# Tuning a nanobody against a bacterial heme NO-binding domain

The most distinctive residue at this site is a loop tyrosine on the target, which offers the nanobody a hydrogen bond through its backbone instead of its ring hydroxyl. Beside that loop, helices present a mix of acidic and hydrophobic side chains. The target is a bacterial heme NO-binding domain-containing protein. All structures and outcomes here are computed predictions, with no experiment behind them.

Target sequence: MKGVIFVEFMELVESRMGLDMLDRIIGEADLPNDGAYTSVGTYDHAELVRMVTALSNATGVSTPQLILMFGEHLFTRFSVGYPALFVEAHNTFEFLERIDGVIHVEVRKLYPDAELPSLSCTRPAPGELELLYRSPRGFADLAEGLINGCIRHFGEAITVVRTNLEKEGNMHRARFQLAHANP

Starting nanobody (VHH): QVQLQESGGGLVQAGGSLRLSCTTSGFTSSFKALSWFRQAPGEEREFVGAIGVRGDKTYYADSVKGRFTISRDNAKNTFYLQMNSLKTEDTAVYYCAASRRGFYGADNESRYDYWGQGTQVTVSS

This is the structural model for those sequences.
């Protein structure tokens, strides 16, 4: 997992809950680097899970809900920090279809060693989009949060239904079915 | 007032060594991260390395890893950049910087609130 994800999470905790809360979760997570993440570094995703678990213990909010909220925040951060990635997509479906072939290619230019999930898209009907999430990491909650953030960014009324799928080897899988609420 | 002052810059032959010092003063007890950056003429400023005040963890840019070492002397409010096996590509103005934010994103210069004036390091072939 690229360090920019860790840095954004820690910045969100610091800004929303203060430096004392951030110091608490770093200590409780027992991180090998004491929270010294860099944006360009690569780290084990389990370290993020440990920080989120510590935050869950401190706040009483569930780990899945915290990761989903973080994904929503992270999309907003990417839209502000990397506006060039957004200029050619005019709606949610167009943006999501560009992720594997365009967005991830541009992300690898910034972060050459990035490990990114596979997001294959199909259009079952004109107002519908289906995404298949595949990753060695079990972070479908983060992907859902990012999708929700994308929907909010374009201001569209789209419903999201997630189905967790059986693993394929070491690959975690989830299906996201998106549909316009009032076609 | 918070002040950071670099010293120890100069001219050195390729393959040589040099030690930079950064002396800190003011409200230094609140610093969480201390770092070195460098800027060659016509280039953007680039990260060299950082040290966390809690636990003395260090992180280095790949271009200097194994050649440069950061250390602290808390009694003197000073931290150091030991530069070994210097290359002509290491020629730059070196800046020390300090942050009150947690020791994360240490390679991002926008996180540093306090900067020294810089010291010139020139590596001749």
């Amino acid at each position: 997992m690229k360090g920019v994800i860790f840095v954004e999470f820690m910045e969100l905790v610091e800004s929303r809950m203060g430096l004392d809360m951030l110091d608490r979760i770093i200590g409780e997570a027992d991180l090998p680097n004491d929270g010294a993440y860099t944006s360009v570094g690569t780290y084990d995703h389990a370290e993020l899970v440990r920080m989120v678990t510590a935050l869950s213990n401190a706040t009483g909010v569930s780990t899945p809900q915290l990761i989903l909220m973080f994904g929503e925040h992270l999309f907003t951060r990417f839209s502000v920090g990397y506006p060039a990635l957004f200029v050619e997509a005019h709606n949610t479906f167009e943006f999501l279809e560009r992720i594997d072939g365009v967005i991830h290619v541009e992300v690898r230019k910034l972060y050459p060693d990035a490990e990114l999930p596979s997001l294959s898209c199909t259009r079952p009907a004109p107002g519908e989009l289906e995404l298949l999430y595949r990753s060695p990491r079990g972070f479908a909650d983060l992907a859902e949060g990012l999708i929700n953030g994308c929907i909010r960014h374009f201001g569209e009324a789209i419903t999201v239904v997630r189905t967790n799928l059986e693993k394929e080897g070491n690959m975690h899988r989830a299906r996201f079915q998106l549909a316009h609420a009032n076609p | 007032q918070v002040q950071l002052q670099e010293s120890g810059g100069g001219l050195v032959q390729a393959g040589g060594s040099l030690r930079l010092s950064c002396t800190t003063s003011g409200f230094t007890s609140s610093f969480k991260a201390l770092s070195w950056f460098r800027q060659a003429p016509g280039e953007e400023r680039e990260f060299v390395g950082a040290i966390g005040v809690r636990g003395d963890k260090t992180y280095y840019a790949d271009s200097v890893k194994g050649r440069f070492t950061i250390s602290r002397d808390n009694a003197k409010n000073t931290f150091y950049l030991q530069m070994n096996s210097l290359k002509t590509e290491d020629t730059a103005v070196y800046y020390c910087a300090a942050s009150r934010r947690g020791f994360y994103g240490a390679d991002n210069e926008s996180r540093y609130d306090y900067w020294g004036q810089g010291t010139q390091v020139t590596v001749s072939s």

Numbering is sequential along each chain, not an antibody scheme. At the start, binder G105 pairs backbones with that tyrosine, target Y37, while binder Y104 rests against the helices. Each trial makes substitutions in the binder and is compared with the baseline, the best design so far.

## Trial 1: K57R

Binder K57, in CDR2, lies against target D34. With arginine there, the design ranks about the same, so the baseline stays. The variant has no reliable pose from which to read contacts. Both side chains are long and positive, so they may suit this acidic neighbor equally well.

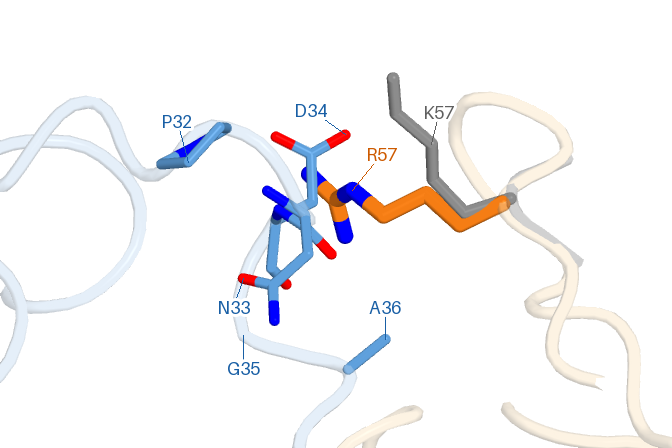
K57R laid onto the baseline pose near target P32 to A36, with the old side chain gray, the new one orange and target residues blue. The close-ups each come from a single predicted structure, whose polar contacts are dashed; the text follows the consensus of the predictions, so the two can differ.

## Trial 2: F31L, G55N and A106I

Binder F31 in CDR1 and G55 in CDR2 have no consistent target contact, and A106 in CDR3 only grazes target Y37. The ranking is essentially unchanged, and none of the substitutions is kept.

Binder N55 gains a hydrogen bond to target D34, while I106 brushes target Y37 and T38 and L31 remains unengaged. A surface hydrogen bond competes with water, which may be why adding one brings no net gain.

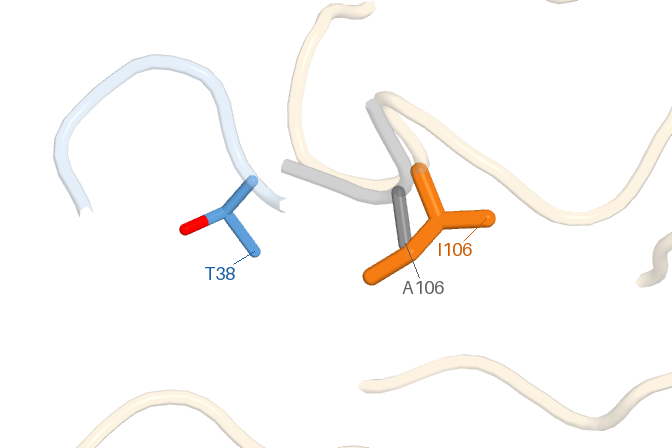
A106I beside target T38.

## Trial 3: D107L

In CDR3, binder D107 sits against target T38 and hydrogen-bonds to the backbone of target S39. The leucine variant ranks lower and is dropped. Its pose is uncertain, but leucine's side chain cannot accept a hydrogen bond, so the likely cost is placing a hydrocarbon against a polar stretch of loop.

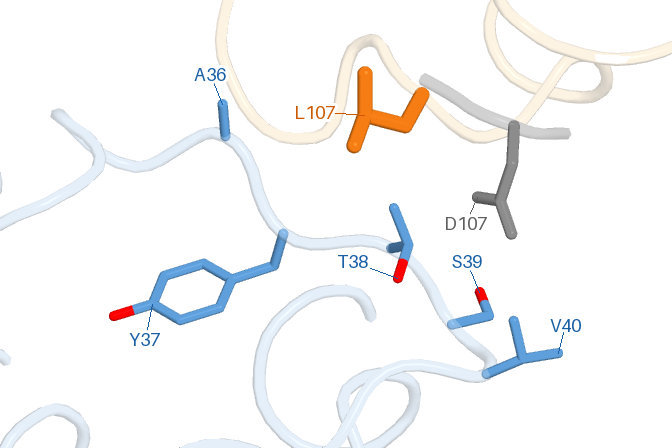
D107L alongside target A36 to V40.

## Trial 4: R54L, R100L and Y104A

Binder R54 in CDR2 forms a salt bridge with target D23, and R100 in CDR3 skims target L19. Binder Y104, also in CDR3, nestles against target V7, M10, E11, E14 and L22 and hydrogen-bonds to E14. Together the substitutions rank lower, leaving the baseline in place.

No dependable pose emerges. Alanine removes a broadly packed ring and leucine cannot form a salt bridge. Either loss could hurt, and this trial cannot separate them.

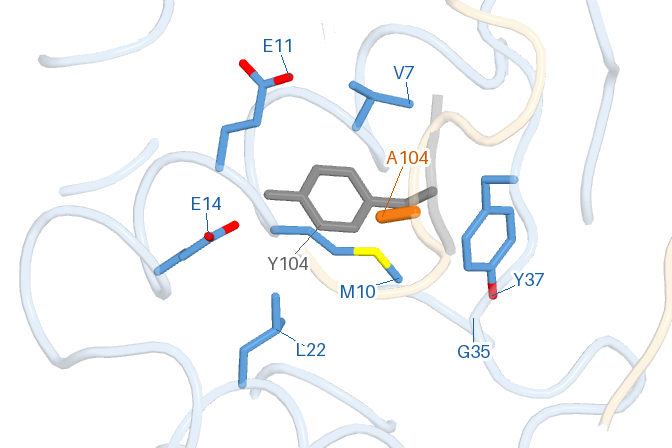
Y104A among target V7, M10, E11, E14 and L22.

## Trial 5: R100F, F103L and G105A

Within CDR3, R100 lightly touches target L19, F103 leans on target A36, and G105 makes the backbone hydrogen bond with target Y37. This variant ranks below the baseline and is set aside.

Its placement is unreliable, so any reason is a guess. Glycine permits backbone angles that alanine disfavors, and the added methyl might disturb the pairing. The other substitutions could also be responsible.

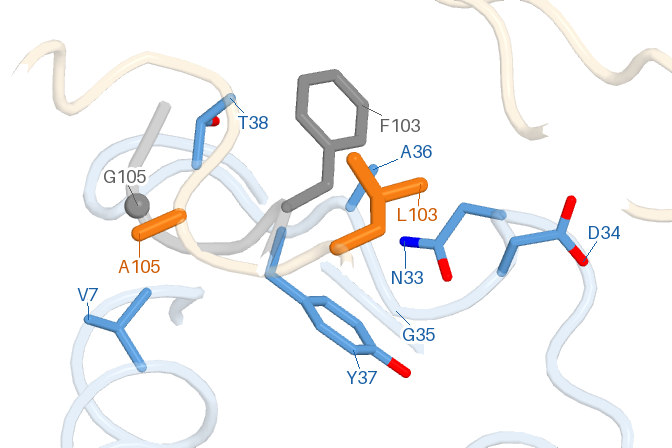
F103L and G105A near target V7 and the loop from N33 to T38.

## Trial 6: Y59S, R101Y and Y104W

Binder Y59 in CDR2 contacts target T38 and hydrogen-bonds to it. In CDR3, R101 forms a salt bridge with target E11, and Y104 covers the helical patch. The result ranks lower, so nothing carries forward.

The new contacts cannot be assigned with confidence. Serine may be too short to reach the target, tyrosine lacks arginine's charge, and tryptophan may fit poorly where tyrosine sat.

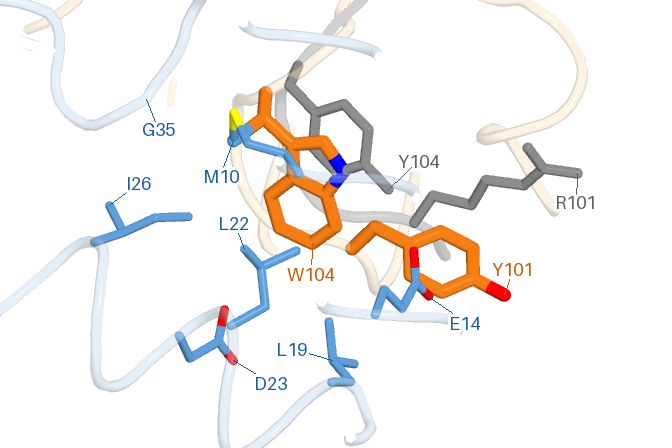
Y104W and R101Y with target residues including M10, E14, L19, L22 and D23.

## Trial 7: R111N

Binder R111 in CDR3 makes only glancing contact with target E11 and E14. Asparagine ranks lower, and arginine stays. There is no trustworthy pose, but charges attract without close packing, so a long, positive side chain near these glutamates may contribute more than its contacts suggest.

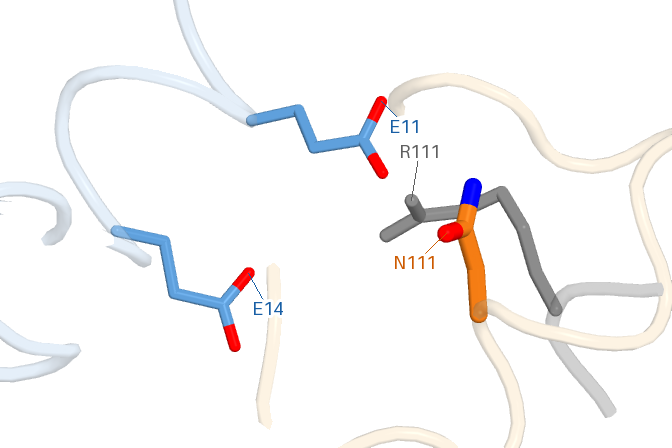
R111N near target E11 and E14.

## Trial 8: V53L, D56G and S99T

Binder V53 and D56 in CDR2 and S99 in CDR3 all lack a steady partner on the target. The variant comes out about level with the baseline and is not adopted.

The new residues find no partner either. Elsewhere, binder K57 gains a hydrogen bond to the backbone of target P32, and binder R111 a salt bridge with target E14. Extra modelled contacts do not always lift a design.

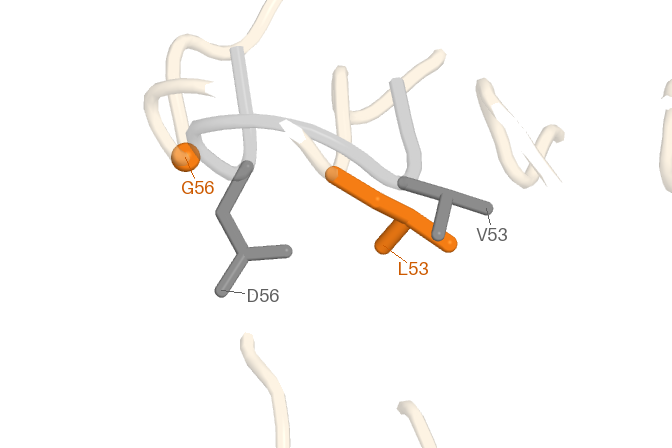
V53L and D56G, with no target residue close enough to draw.

## Trial 9: K32R

Binder K32, in CDR1, just reaches target L19. With arginine, the design ranks far higher and becomes the baseline.

R32 packs against target L19 and forms a salt bridge with target D23, which also pairs with binder R54. Arginine's longer reach and flat, charged end probably let it serve both neighbors. The effect spreads to CDR3: the backbone of binder G102 gains a hydrogen bond to target E14, while binder D107 loses its bond to the backbone of target S39.

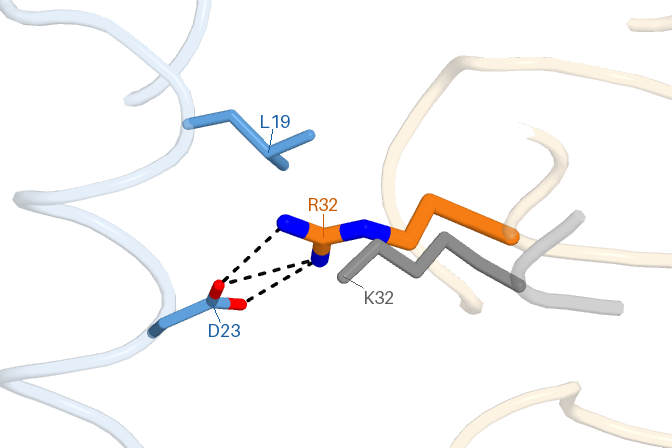
K32R beside target L19 and D23.

## Trial 10: R100K, Y104F and D107S

In the new baseline, binder R100 grazes target E14 and L19, Y104 keeps its helical packing and its bond to target E14, and D107 rests on target T38. The combination ranks far lower and is discarded.

The pose is unresolved. Phenylalanine keeps the ring but lacks the hydroxyl that can bond to a glutamate, which is a plausible cause. The accompanying substitutions prevent pinning the drop on that hydroxyl.

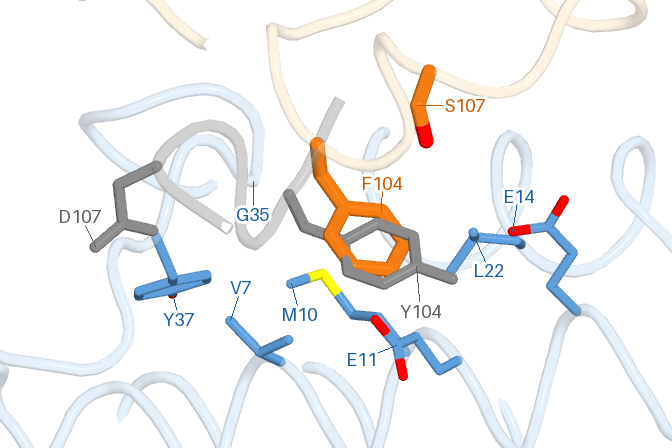
Y104F and D107S, with target residues including V7, M10, E14 and Y37.

## Trial 11: R32K, D107E and N108S

Binder R32 engages target L19 and D23, D107 contacts target T38, and N108 in CDR3 has no stable contact. This set ranks lower, so the baseline holds.

K32 still lies against target L19 but loses the salt bridge. Binder E107 keeps the contact with target T38 and bonds to the backbone of target S39, while S108 stays unengaged. Given trial 9, losing arginine is the likeliest cause.

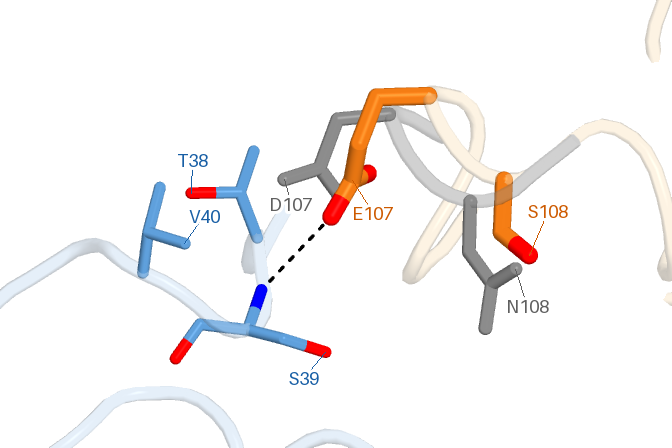
D107E and N108S beside target T38, S39 and V40.

## Trial 12: R32Y, R101K and Y104D

Binder R32 pairs with target D23 and lies against target L19, R101 now only brushes target E11 and E14, and Y104 occupies the helical patch. The design ranks far below the baseline and is not kept.

No pose is reliable enough to inspect. Tyrosine cannot replace the salt bridge at position 32, and aspartate at 104 would bring negative charge toward the target's glutamates while giving up the ring. Both may contribute.

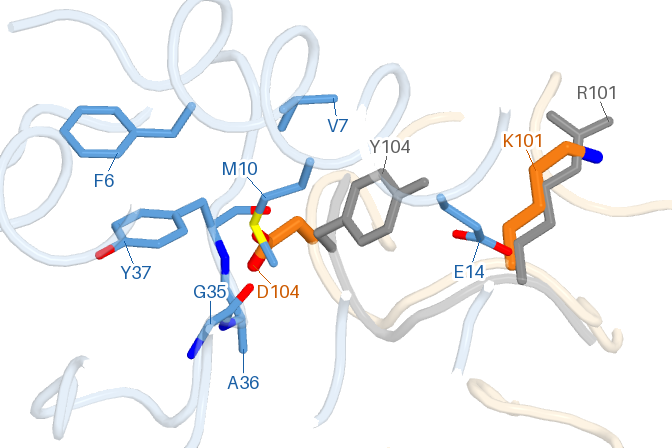
Y104D and R101K laid onto the baseline pose, near target residues including V7, M10, E14 and Y37.

## Trial 13: F103Y, Y104H and R111Y

Binder F103 touches target A36, Y104 spans the helical patch, and R111 forms a salt bridge with target E11 in this baseline. These substitutions rank far lower, and the baseline is retained.

The variant cannot be placed confidently. Every new side chain is aromatic, but histidine offers less hydrophobic surface than tyrosine, and position 111 loses its positive charge, as it does in trial 7. Those losses may add up.

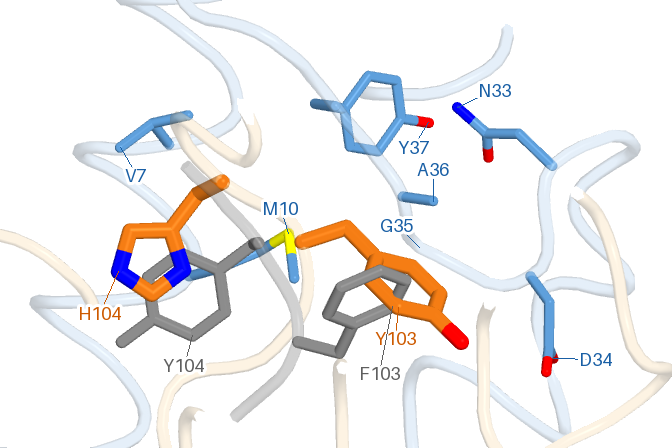
Y104H and F103Y near target V7, M10 and N33 to Y37.

## Trial 14: Y104E, D107I and R111H

Binder Y104 lies on the helices and bonds to target E14, D107 sits against target T38, and R111 pairs with target E11. The variant ranks far lower and is dropped.

Its contacts are uncertain. Glutamate at 104 could repel the acidic helix, isoleucine at 107 resembles the leucine of trial 3, and histidine at 111 is mostly uncharged. Each is a reasonable suspect.

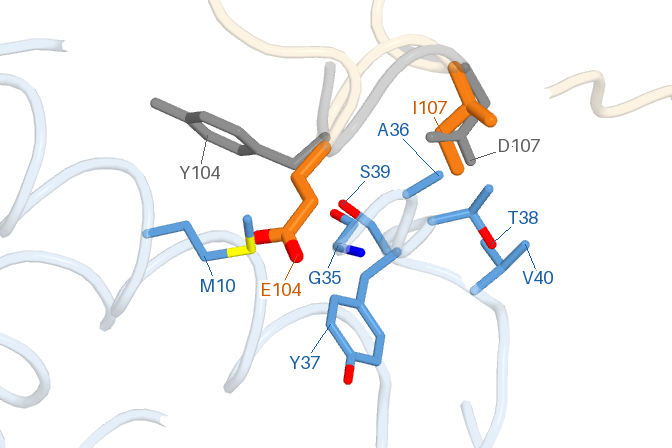
Y104E and D107I laid onto the baseline pose, near target M10 and G35 to V40.

## Trial 15: R100S, A106I and N108L

Binder R100 skims target E14 and L19, A106 grazes target Y37, and N108 has no regular partner. The design ranks higher, and all three substitutions enter the baseline.

I106 now packs against target T38 and L108 against target S39, while S100 only brushes target L19. Binder K57 gains a salt bridge with target D34, and binder D107 bonds to both the backbone and side chain of target S39. Binder Y59 loses its packing against target T38.

Fuller coverage of the target loop probably helps, but no substitution can take sole credit. A106I also appears in trial 2, in different company and without a gain.

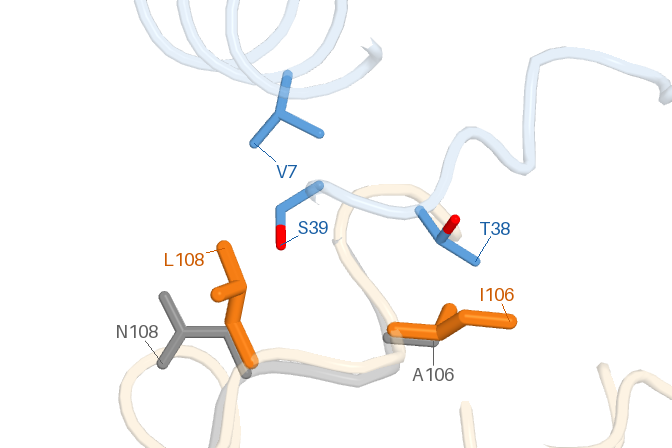
A106I and N108L with target V7, T38 and S39.

## Trial 16: A33G

Binder A33 follows R32 in CDR1 and has no lasting target contact. The glycine variant ranks far higher and takes over as the baseline.

G33 makes no steady contact either. However, binder I106 gains packing against target A36 and a backbone-to-backbone hydrogen bond with target Y37, and binder Y59 settles against target N33. Binder R111 loses its salt bridge with target E11. Removing a methyl may let the binder's loops seat differently, though the contacts do not establish the mechanism.

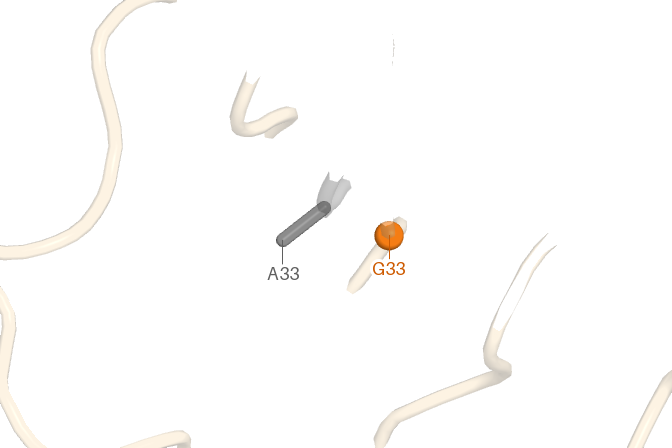
A33G, with no target residue near enough to be shown.

## Trial 17: F103P

Binder F103 rests against target A36. Proline ranks far lower, so phenylalanine stays.

P103 packs against target I26 and G35 instead, and binder Y59 loses its packing against target N33. Proline removes the aromatic ring and constrains the backbone right before Y104 and G105, so it may distort this stretch of CDR3 even while making contacts of its own.

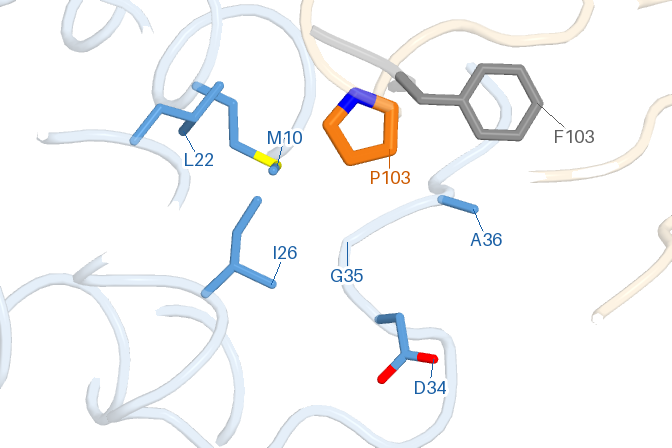
F103P among target residues including I26, G35 and A36.

## What this target wants from a binder

The best design is the one from trial 16, carrying K32R, A33G, R100S, A106I and N108L. It ranks far higher than the start, and its interface is predicted with confidence.

Final sequence: QVQLQESGGGLVQAGGSLRLSCTTSGFTSSFRGLSWFRQAPGEEREFVGAIGVRGDKTYYADSVKGRFTISRDNAKNTFYLQMNSLKTEDTAVYYCAASSRGFYGIDLESRYDYWGQGTQVTVSS

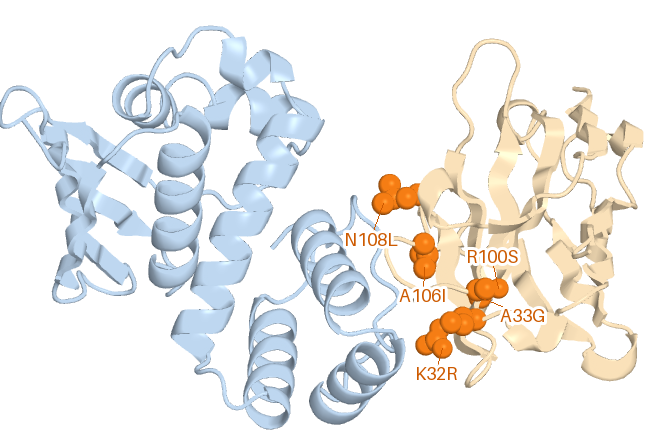
The whole final complex, with the target pale blue, the binder pale orange and side chains that differ from the start as orange spheres.

The predictions favor positive side chains facing the target's acids. Binder R32 and R54 pair with target D23, K57 with target D34, and R111 with target E14. Arginine clearly beats lysine at position 32, whereas the two rank alike at 57.

On the helices, the favored design keeps binder Y104, whose ring and hydroxyl suit a partly hydrophobic, partly acidic patch. Every variant replacing it ranks lower, although it is never changed alone. Next to it, aromatic F103 covers target A36, and the backbone of G102 bonds to target E14.

Along the target loop, the predictions favor backbone pairing from binder G105 and I106 to target Y37, with Y59 against target N33 and A36. They also favor hydrophobic side chains at 106 and 108, so far only as part of a combination, flanking a hydrogen-bond acceptor at 107. Away from the contacts, glycine is preferred to alanine at binder position 33.

The clearest substitutions to avoid, on these predictions, are proline at 103, leucine at 107 and asparagine at 111, since each lowers the ranking on its own.